Scientist: How does a small protein grip a site that combines an exposed strand edge, greasy side chains and scattered charges? The target is a Roadblock/LC7 domain-containing protein from Candidatus Lokiarchaeota archaeon.

Target sequence: MRIINFNVNEVQRGMNDIVENSDICGSILCSQEGLIIVDTFGYDSIYNTETISAMSASMIHEHNYGFIPPEEIILIYNNEKIVIRNIFLEEKDQEFLLISIIPINMRYFKRKVNKLEKIIKDNL

Starting 66-residue minibinder: QLREVELFFPKSEAYERLAARLGGTVEEPDDEEDRDRIRVVIPAPNLERVSPSLLEKAAELYDVLR

Co-folded model of the target and the binder:
């Protein structure tokens, strides 16, 4: 597989802007295996982003869904949600995961996640 | 702790049996942006019976968030 070195700096900037102008705690773009490409967390973040991406990839590829993996998983905890979205690029036959940590009371969070997805797709 | 899991699949007529097998229900989309997808909602207690692996991974993720 050839990973096109798309404009990673534009993806990073775009994702940072959306997260900073919303209540989203942070987002990670990773490969289907959970290898991080871009994240919006700082170096002093308390989040273990490698564990988050690896577990998210493991969940979306669980064998017990029947015939296809879900396009999106939303884990709903008491105080936050984790939104795991499979981004599939048909023309390139490539799959990525967009993982977002969202406060439980954030309204219209799906619109913000869609904006993150658009930034990613526009720069691949 | 984990309260529930929502799974979103492409629109298809075949998902009622899958939802029941996963301990969940097919529910109406709660947002207009999801109207073309099948939404399966699985309460955490039901997940413990049918997919302890997924529940364990969700619990591990919760520990990382703290």
């Amino acid at each position: 597989m050839r990973i096109i070195n798309f404009n990673v700096n534009e993806v990073q900037r775009g994702m940072n802007d959306i997260v900073e102008n919303s209540d989203i705690c942070g987002s990670i773009l990773c490969s289907q295996e959970g290898l991080i490409i871009v994240d919006t967390f700082g170096y002093d973040s308390i989040y273990n982003t490698e564990t988050i991406s690896a577990m998210s990839a493991s969940m979306i590829h669980e064998h017990n869904y029947g015939f296809i993996p879900p396009e999106e998983i939303i884990l709903i905890y008491n105080n936050e949600k984790i939104v795991i979205r499979n981004i599939f690029l048909e023309e390139k036959d490539q799959e990525f995961l967009l993982i977002s940590i969202i406060p439980i009371n954030m309204r219209y969070f799906k619109r913000k996640v869609n904006k993150l997805e658009k930034i990613i797709k526009d720069n691949l | 702790q984990l309260r529930e899991v929502e799974l979103f699949f492409p629109k298809s007529e075949a998902y009622e049996r899958l939802a029941a097998r996963l301990g969940g229900t097919v529910e109406e989309p709660d947002d207009e942006e999801d109207r073309d997808r099948i939404r399966v909602v699985i309460p955490a207690p039901n997940l413990e019976r049918v997919s302890p692996s997924l529940l364990e991974k969700a619990a591990e993720l919760y520990d990382v968030l703290r």

Colleague: It has to replace the water it displaces with hydrogen bonds and close packing. Here the binder's first strand pairs with the target's E71 to I76 stretch, its third helix lies against the target's M55, M59 and Y77, and an acidic loop approaches the target's K110 and R111. All structures and outcomes here are computed by a prediction model, with nothing measured in a lab.

Scientist: Each candidate mutates the binder and is compared with the reference, the best design so far. What does F8->E/P10->R/L22->Q/A58->Y do?

Colleague: It is far less likely to bind, by the model. Originally, F8 and P10 rest on the target's strand edge, L22 touches its Y65, and A58's backbone bonds to its Y77. The candidate has no reliable pose, so the damage cannot be traced.

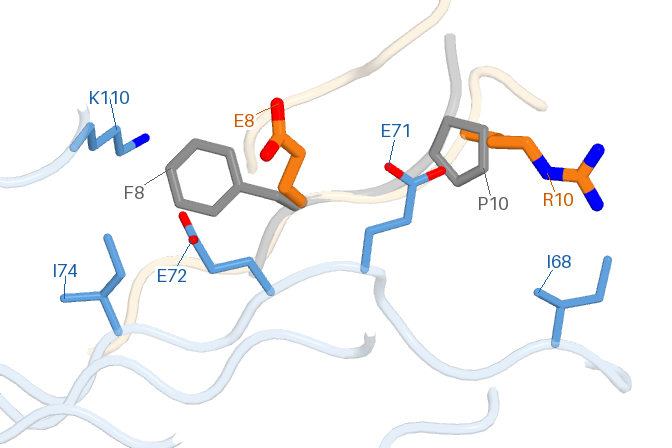
F8->E/P10->R near target I68, E71, E72 and I74, with old side chains gray, new ones orange and target residues blue. Only one of the repeated predictions is pictured each time, with dashes for its possible hydrogen bonds; a bond that most other predictions lack is treated as absent in the text.

Scientist: And L61->I/Y62->I, in the third helix?

Colleague: Predicted binding is about the same. I61 keeps leucine's contacts with target I52, M55, M59 and I82, while I62 still meets target Y77 and adds E80. Branched hydrocarbon seems an adequate substitute.

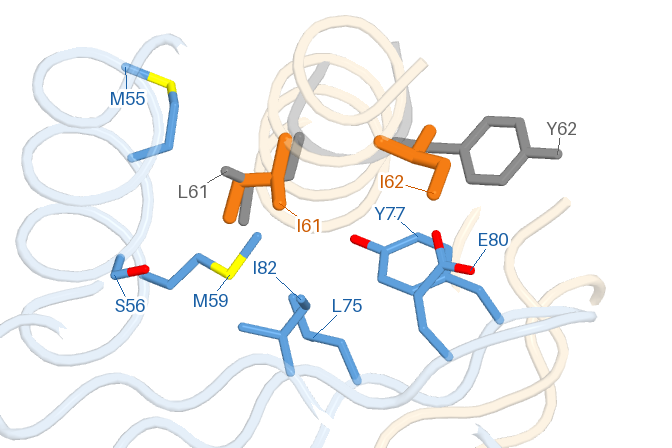
L61->I/Y62->I with target M55, M59, Y77, E80 and I82.

Scientist: What about E6->L/L7->K, in the first strand?

Colleague: That is predicted to bind worse. L6 preserves the backbone pairing with target I74, but K7 only grazes the target, where leucine nestled against Y65, P70 and I73. A charge may suit that nonpolar patch poorly, though both mutations are suspects.

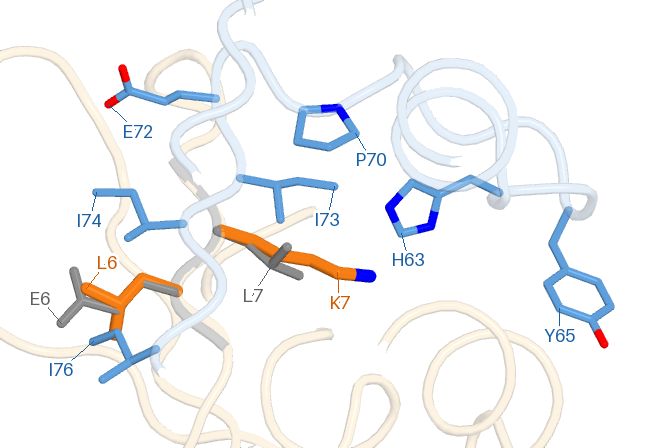
E6->L/L7->K with target Y65, P70, I73, I74 and I76.

Scientist: How does D34->E/R37->Y fare?

Colleague: The prediction hardly moves. Position 34, in the acidic loop, loses its salt bridge to target K110, and 37, in the second strand, trades one with target E72 for a hydrogen bond to E71. New contacts from binder E32 may compensate.

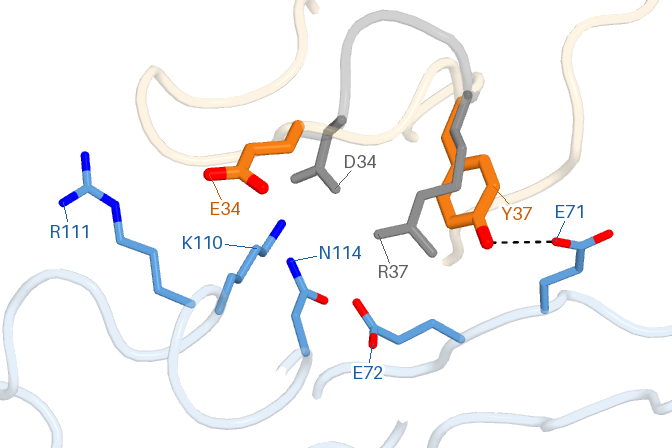
D34->E/R37->Y with target E71, E72 and K110.

Scientist: And E33->H/S53->N?

Colleague: It is about as likely to bind, by the model. Loop residue 33 exchanges a salt bridge to target R111 for a hydrogen bond to N114, and 53, in the third helix, loses its bond to target E62. Exposed polar pairs compete with water, so they may contribute little.

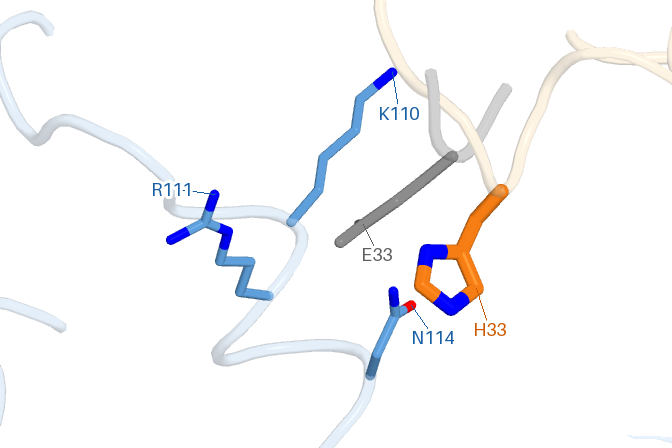
E33->H with target K110, R111 and N114.

Scientist: What happens with L22->N/L65->M?

Colleague: Predicted binding holds steady. N22, in the first helix, gives up contact with target Y65. Flexible, nonpolar M65, in the third, keeps leucine's target neighbours, including Y47, Y77 and I82, and adds I52.

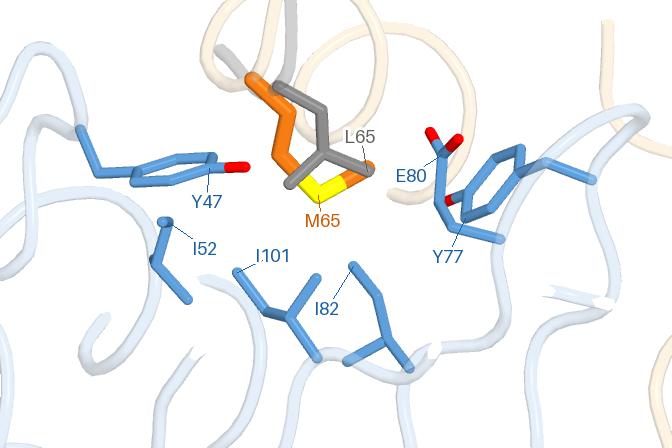
L65->M with target Y47, I52, Y77, I82 and I101.

Scientist: What of L7->F/F8->M/D31->Y/L61->P?

Colleague: The model finds no real difference. F7 still contacts target P70 and I73, and M8 retains the backbone bonds to target E71 and E72, so staying hydrophobic may suffice. Y31 loses a salt bridge to target K110, and P61 touches only target M55. The contacts don't explain why a helix-breaking proline is tolerated.

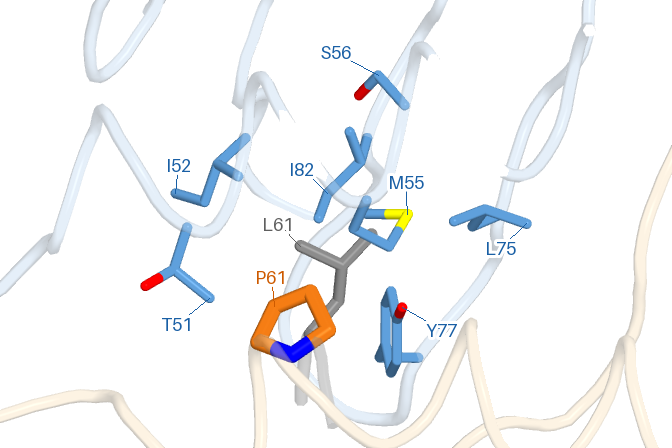
L61->P with target I52, M55 and I82.

Scientist: Suppose the third helix gets two rings, A58->F/L61->F?

Colleague: Predicted stability is essentially unchanged. F58 adds packing against target M59, Y65 and L75, and F61 also reaches L75. Binder S51 and S53 lose their hydrogen bonds to the target, perhaps cancelling any benefit.

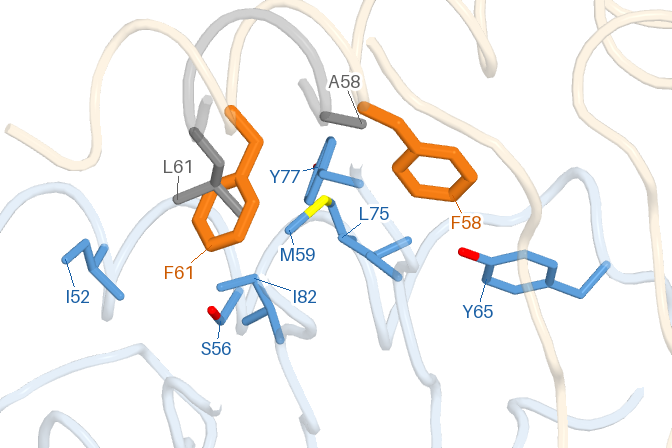
A58->F/L61->F with target I52, M59, Y65, L75 and I82.

Scientist: And L2->F/L65->N?

Colleague: This is predicted to bind about equally well. Near the binder's N-terminus, F2 covers target L75 and Y77 as leucine did. Polar N65 leaves the hydrophobic cluster around target Y47 and I82 and merely brushes I46, suggesting that this packing is dispensable.

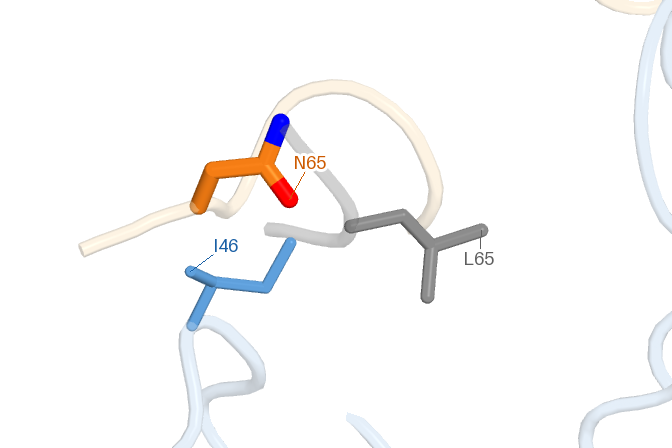
L65->N near target I46, with the old binder overlaid on the new pose.

Scientist: What does R37->E/L61->V give?

Colleague: No appreciable change in predicted binding. E37 loses the salt bridge to target E72 and sits near the like-charged E71. The smaller V61 retains only target M55. Neither original side chain appears essential.

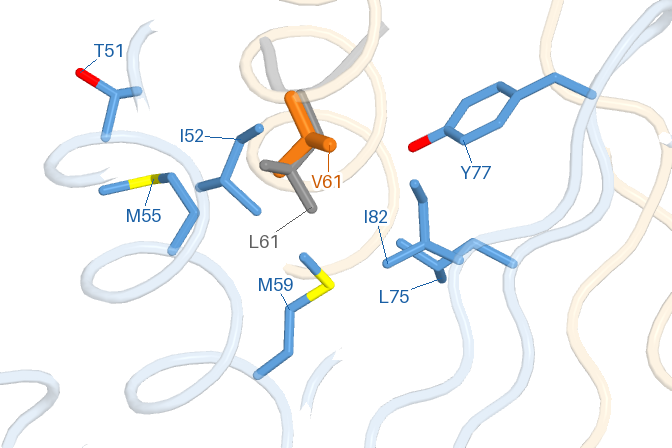
L61->V with target I52, M55, M59 and I82.

Scientist: How about E4->R/P10->E, in the first strand?

Colleague: It is predicted to bind better and becomes the reference. R4 pairs with and lies against target I76, as glutamate did. E10 gives up proline's packing on target I68 and E71 and puts a like charge near E71, while binder R37 gains a salt bridge there. These contacts don't readily explain the gain.

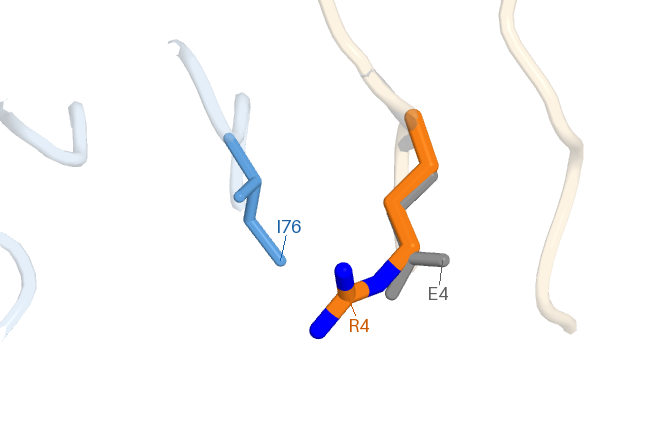
E4->R beside target I76.

Scientist: From there, E33->L/R66->Q?

Colleague: That is predicted to stabilize the complex, so both mutations carry forward. E33 scarcely reaches the target in the reference, whereas L33 lies against target K110 and R111, plausibly using their hydrocarbon stems. Terminal Q66 makes only glancing contact, and arginine had no steady partner, but the credit cannot be divided.

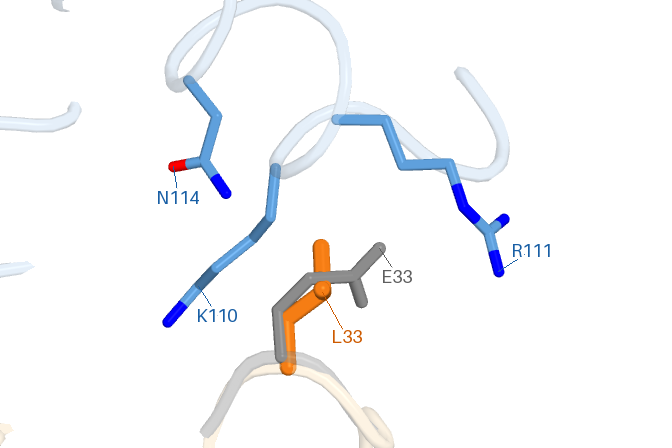
E33->L with target K110, R111 and N114.

Scientist: And L7->Y/K57->H?

Colleague: Binding is predicted to be worse. Y7 keeps its packing and adds a hydrogen bond to target Y65. In the third helix, H57 stays against target M55 and M59 but loses lysine's hydrogen bond to S58 and salt bridge to E62. A shorter, mostly neutral side chain may be the problem.

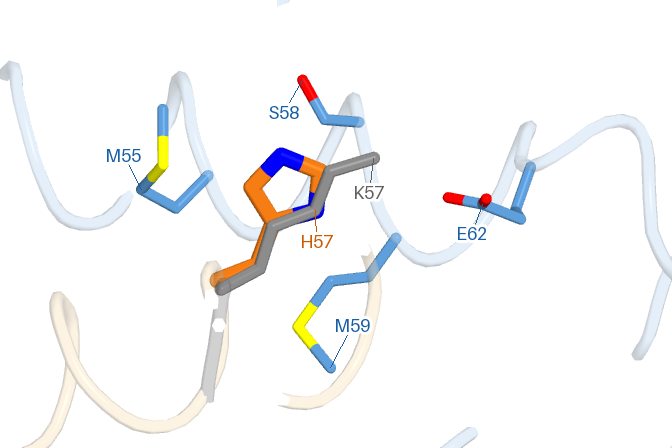
K57->H with target M55, S58, M59 and E62.

Scientist: What about Q1->E/R4->Q?

Colleague: By the model, it is less likely to bind. Both positions keep their backbone bonds, to target N78 and I76 respectively, though binder R21 loses its bond to target N64. The binder's tip becomes more negative, which might matter against an acidic target, but the contacts don't establish that.

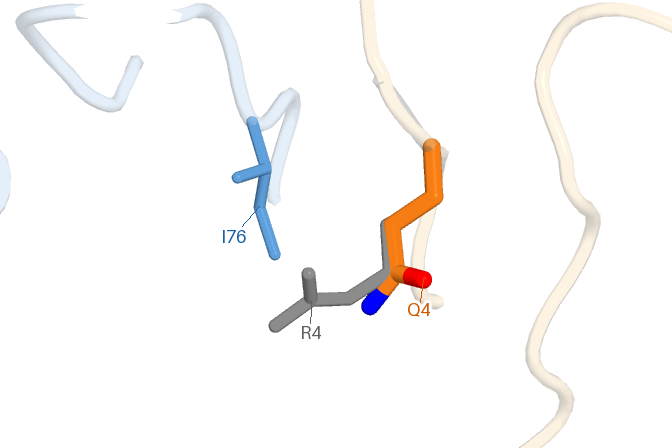
R4->Q beside target I76.

Scientist: How does F8->H/E10->Y do?

Colleague: It is predicted to destabilize the complex severely. H8 keeps the backbone pairing but loses contact with target I74, while Y10 replaces a like-charge encounter with packing on target E71. The tolerated M8 also lacked the I74 contact, so polarity at 8, or the change at 10, is a likelier cause.

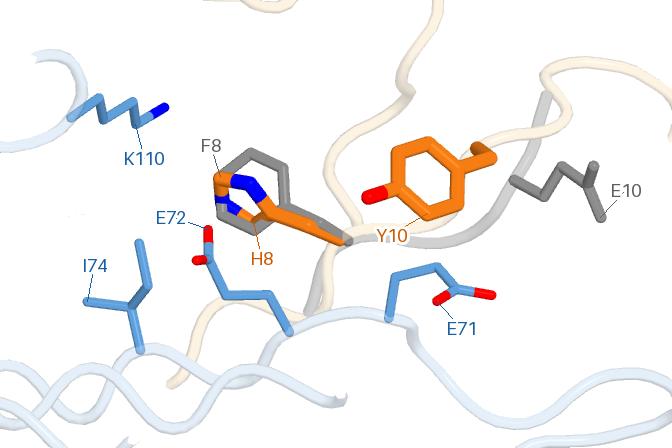
F8->H/E10->Y with target E71, E72 and I74.

Scientist: And R4->L/E10->H/L54->W/K57->Y?

Colleague: The model expects it to bind worse. L4 still meets target I76, H10 hydrogen-bonds to target E71, and W54, in the third helix, shifts from target E62 toward Y65. Y57, like histidine, loses the bonds to target S58 and E62. That repeated loss hints at a role for lysine without isolating it.

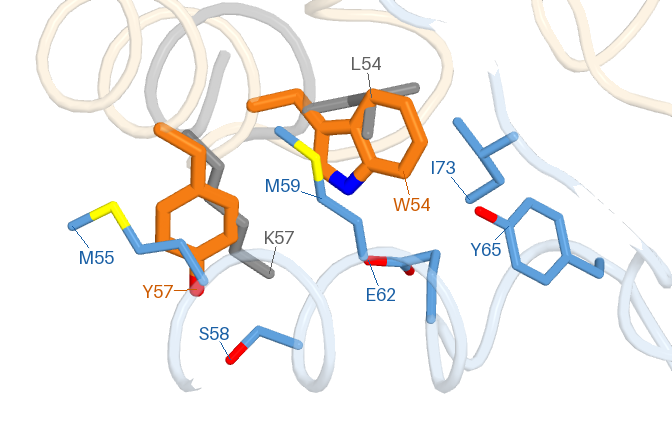
L54->W/K57->Y with target M55, S58, M59, E62 and Y65.

Scientist: What happens with Q1->G/I38->A/E56->D/L61->I?

Colleague: This candidate is more likely to bind, by the model, and takes over as the reference. G1 loses the backbone bond to target N78. Positions 38, in the second strand, and 56, in the third helix, have no steady target contact before or after. I61 keeps target M55 and I82 but drops I52, and binder V64 gains target Y47. Little here accounts for the improvement.

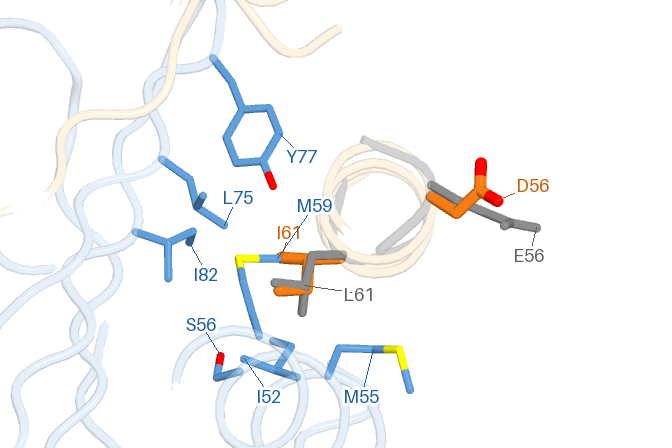
E56->D/L61->I with target I52, M55, M59 and I82.

Scientist: And E6->D/R21->W/S51->P/Q66->R?

Colleague: It is predicted to bind far worse. The shorter D6 keeps its backbone pairing but no longer reaches target I76, and aspartate generally suits strands poorly. W21 and loop residue P51 replace hydrogen bonds to target N64 with packing, while R66 loses a faint touch on target E80. Several of these losses may add up.

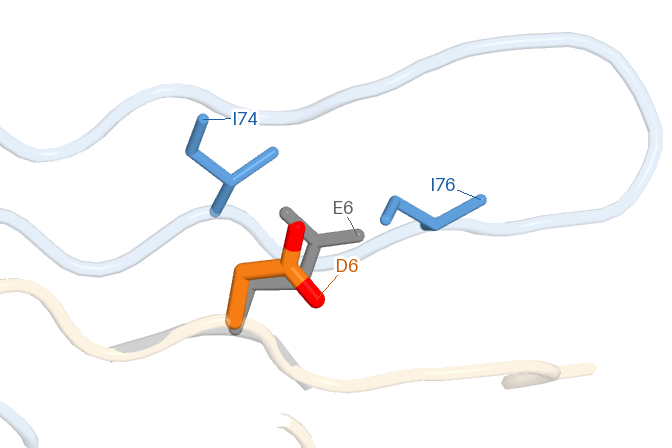
E6->D with target I74 and I76.

Scientist: Which design comes out best overall?

Colleague: The one carrying Q1->G/E4->R/P10->E/E33->L/I38->A/E56->D/L61->I/R66->Q. It has a confidently modelled interface and is predicted to bind far better than the start.

Final sequence: GLRRVELFFEKSEAYERLAARLGGTVEEPDDELDRDRARVVIPAPNLERVSPSLLDKAAEIYDVLQ

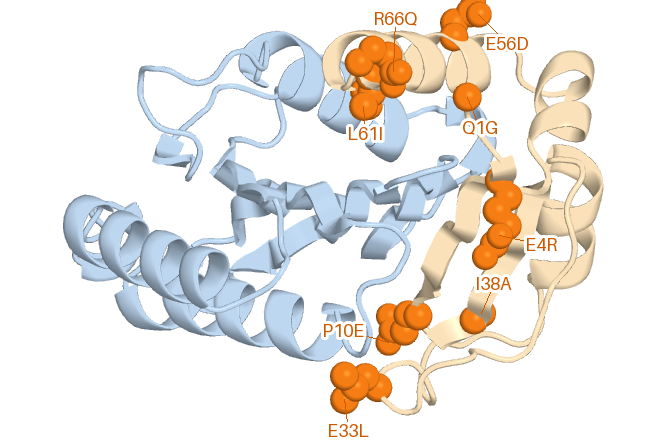
The final complex, with the target pale blue, the binder pale orange and side chains that differ from the start as orange spheres.

Scientist: So what does this target want from a binder?

Colleague: The predictions favor a strand, binder positions 3 to 8, paired with the target's E71 to I76 edge, with hydrophobic side chains at 7 and 8 and glutamate kept at 6. They also favor arginine at 4 together with glutamate at 10, leucine at 33 against target K110 and R111, lysine at 57 reaching target S58 and E62, and hydrogen-bonding side chains at 21 and 51 for target N64. Binder positions 61 and 65 pack against the target's hydrophobic face but tolerate varied replacements, and the acidic loop's salt bridges look expendable.

The changes to avoid are lysine at 7, polar or charged residues at 8, aspartate at 6, rings at 57, and giving up R4 or E10. Every candidate combines mutations, so these preferences are inferences, and whether any design really binds is unknown.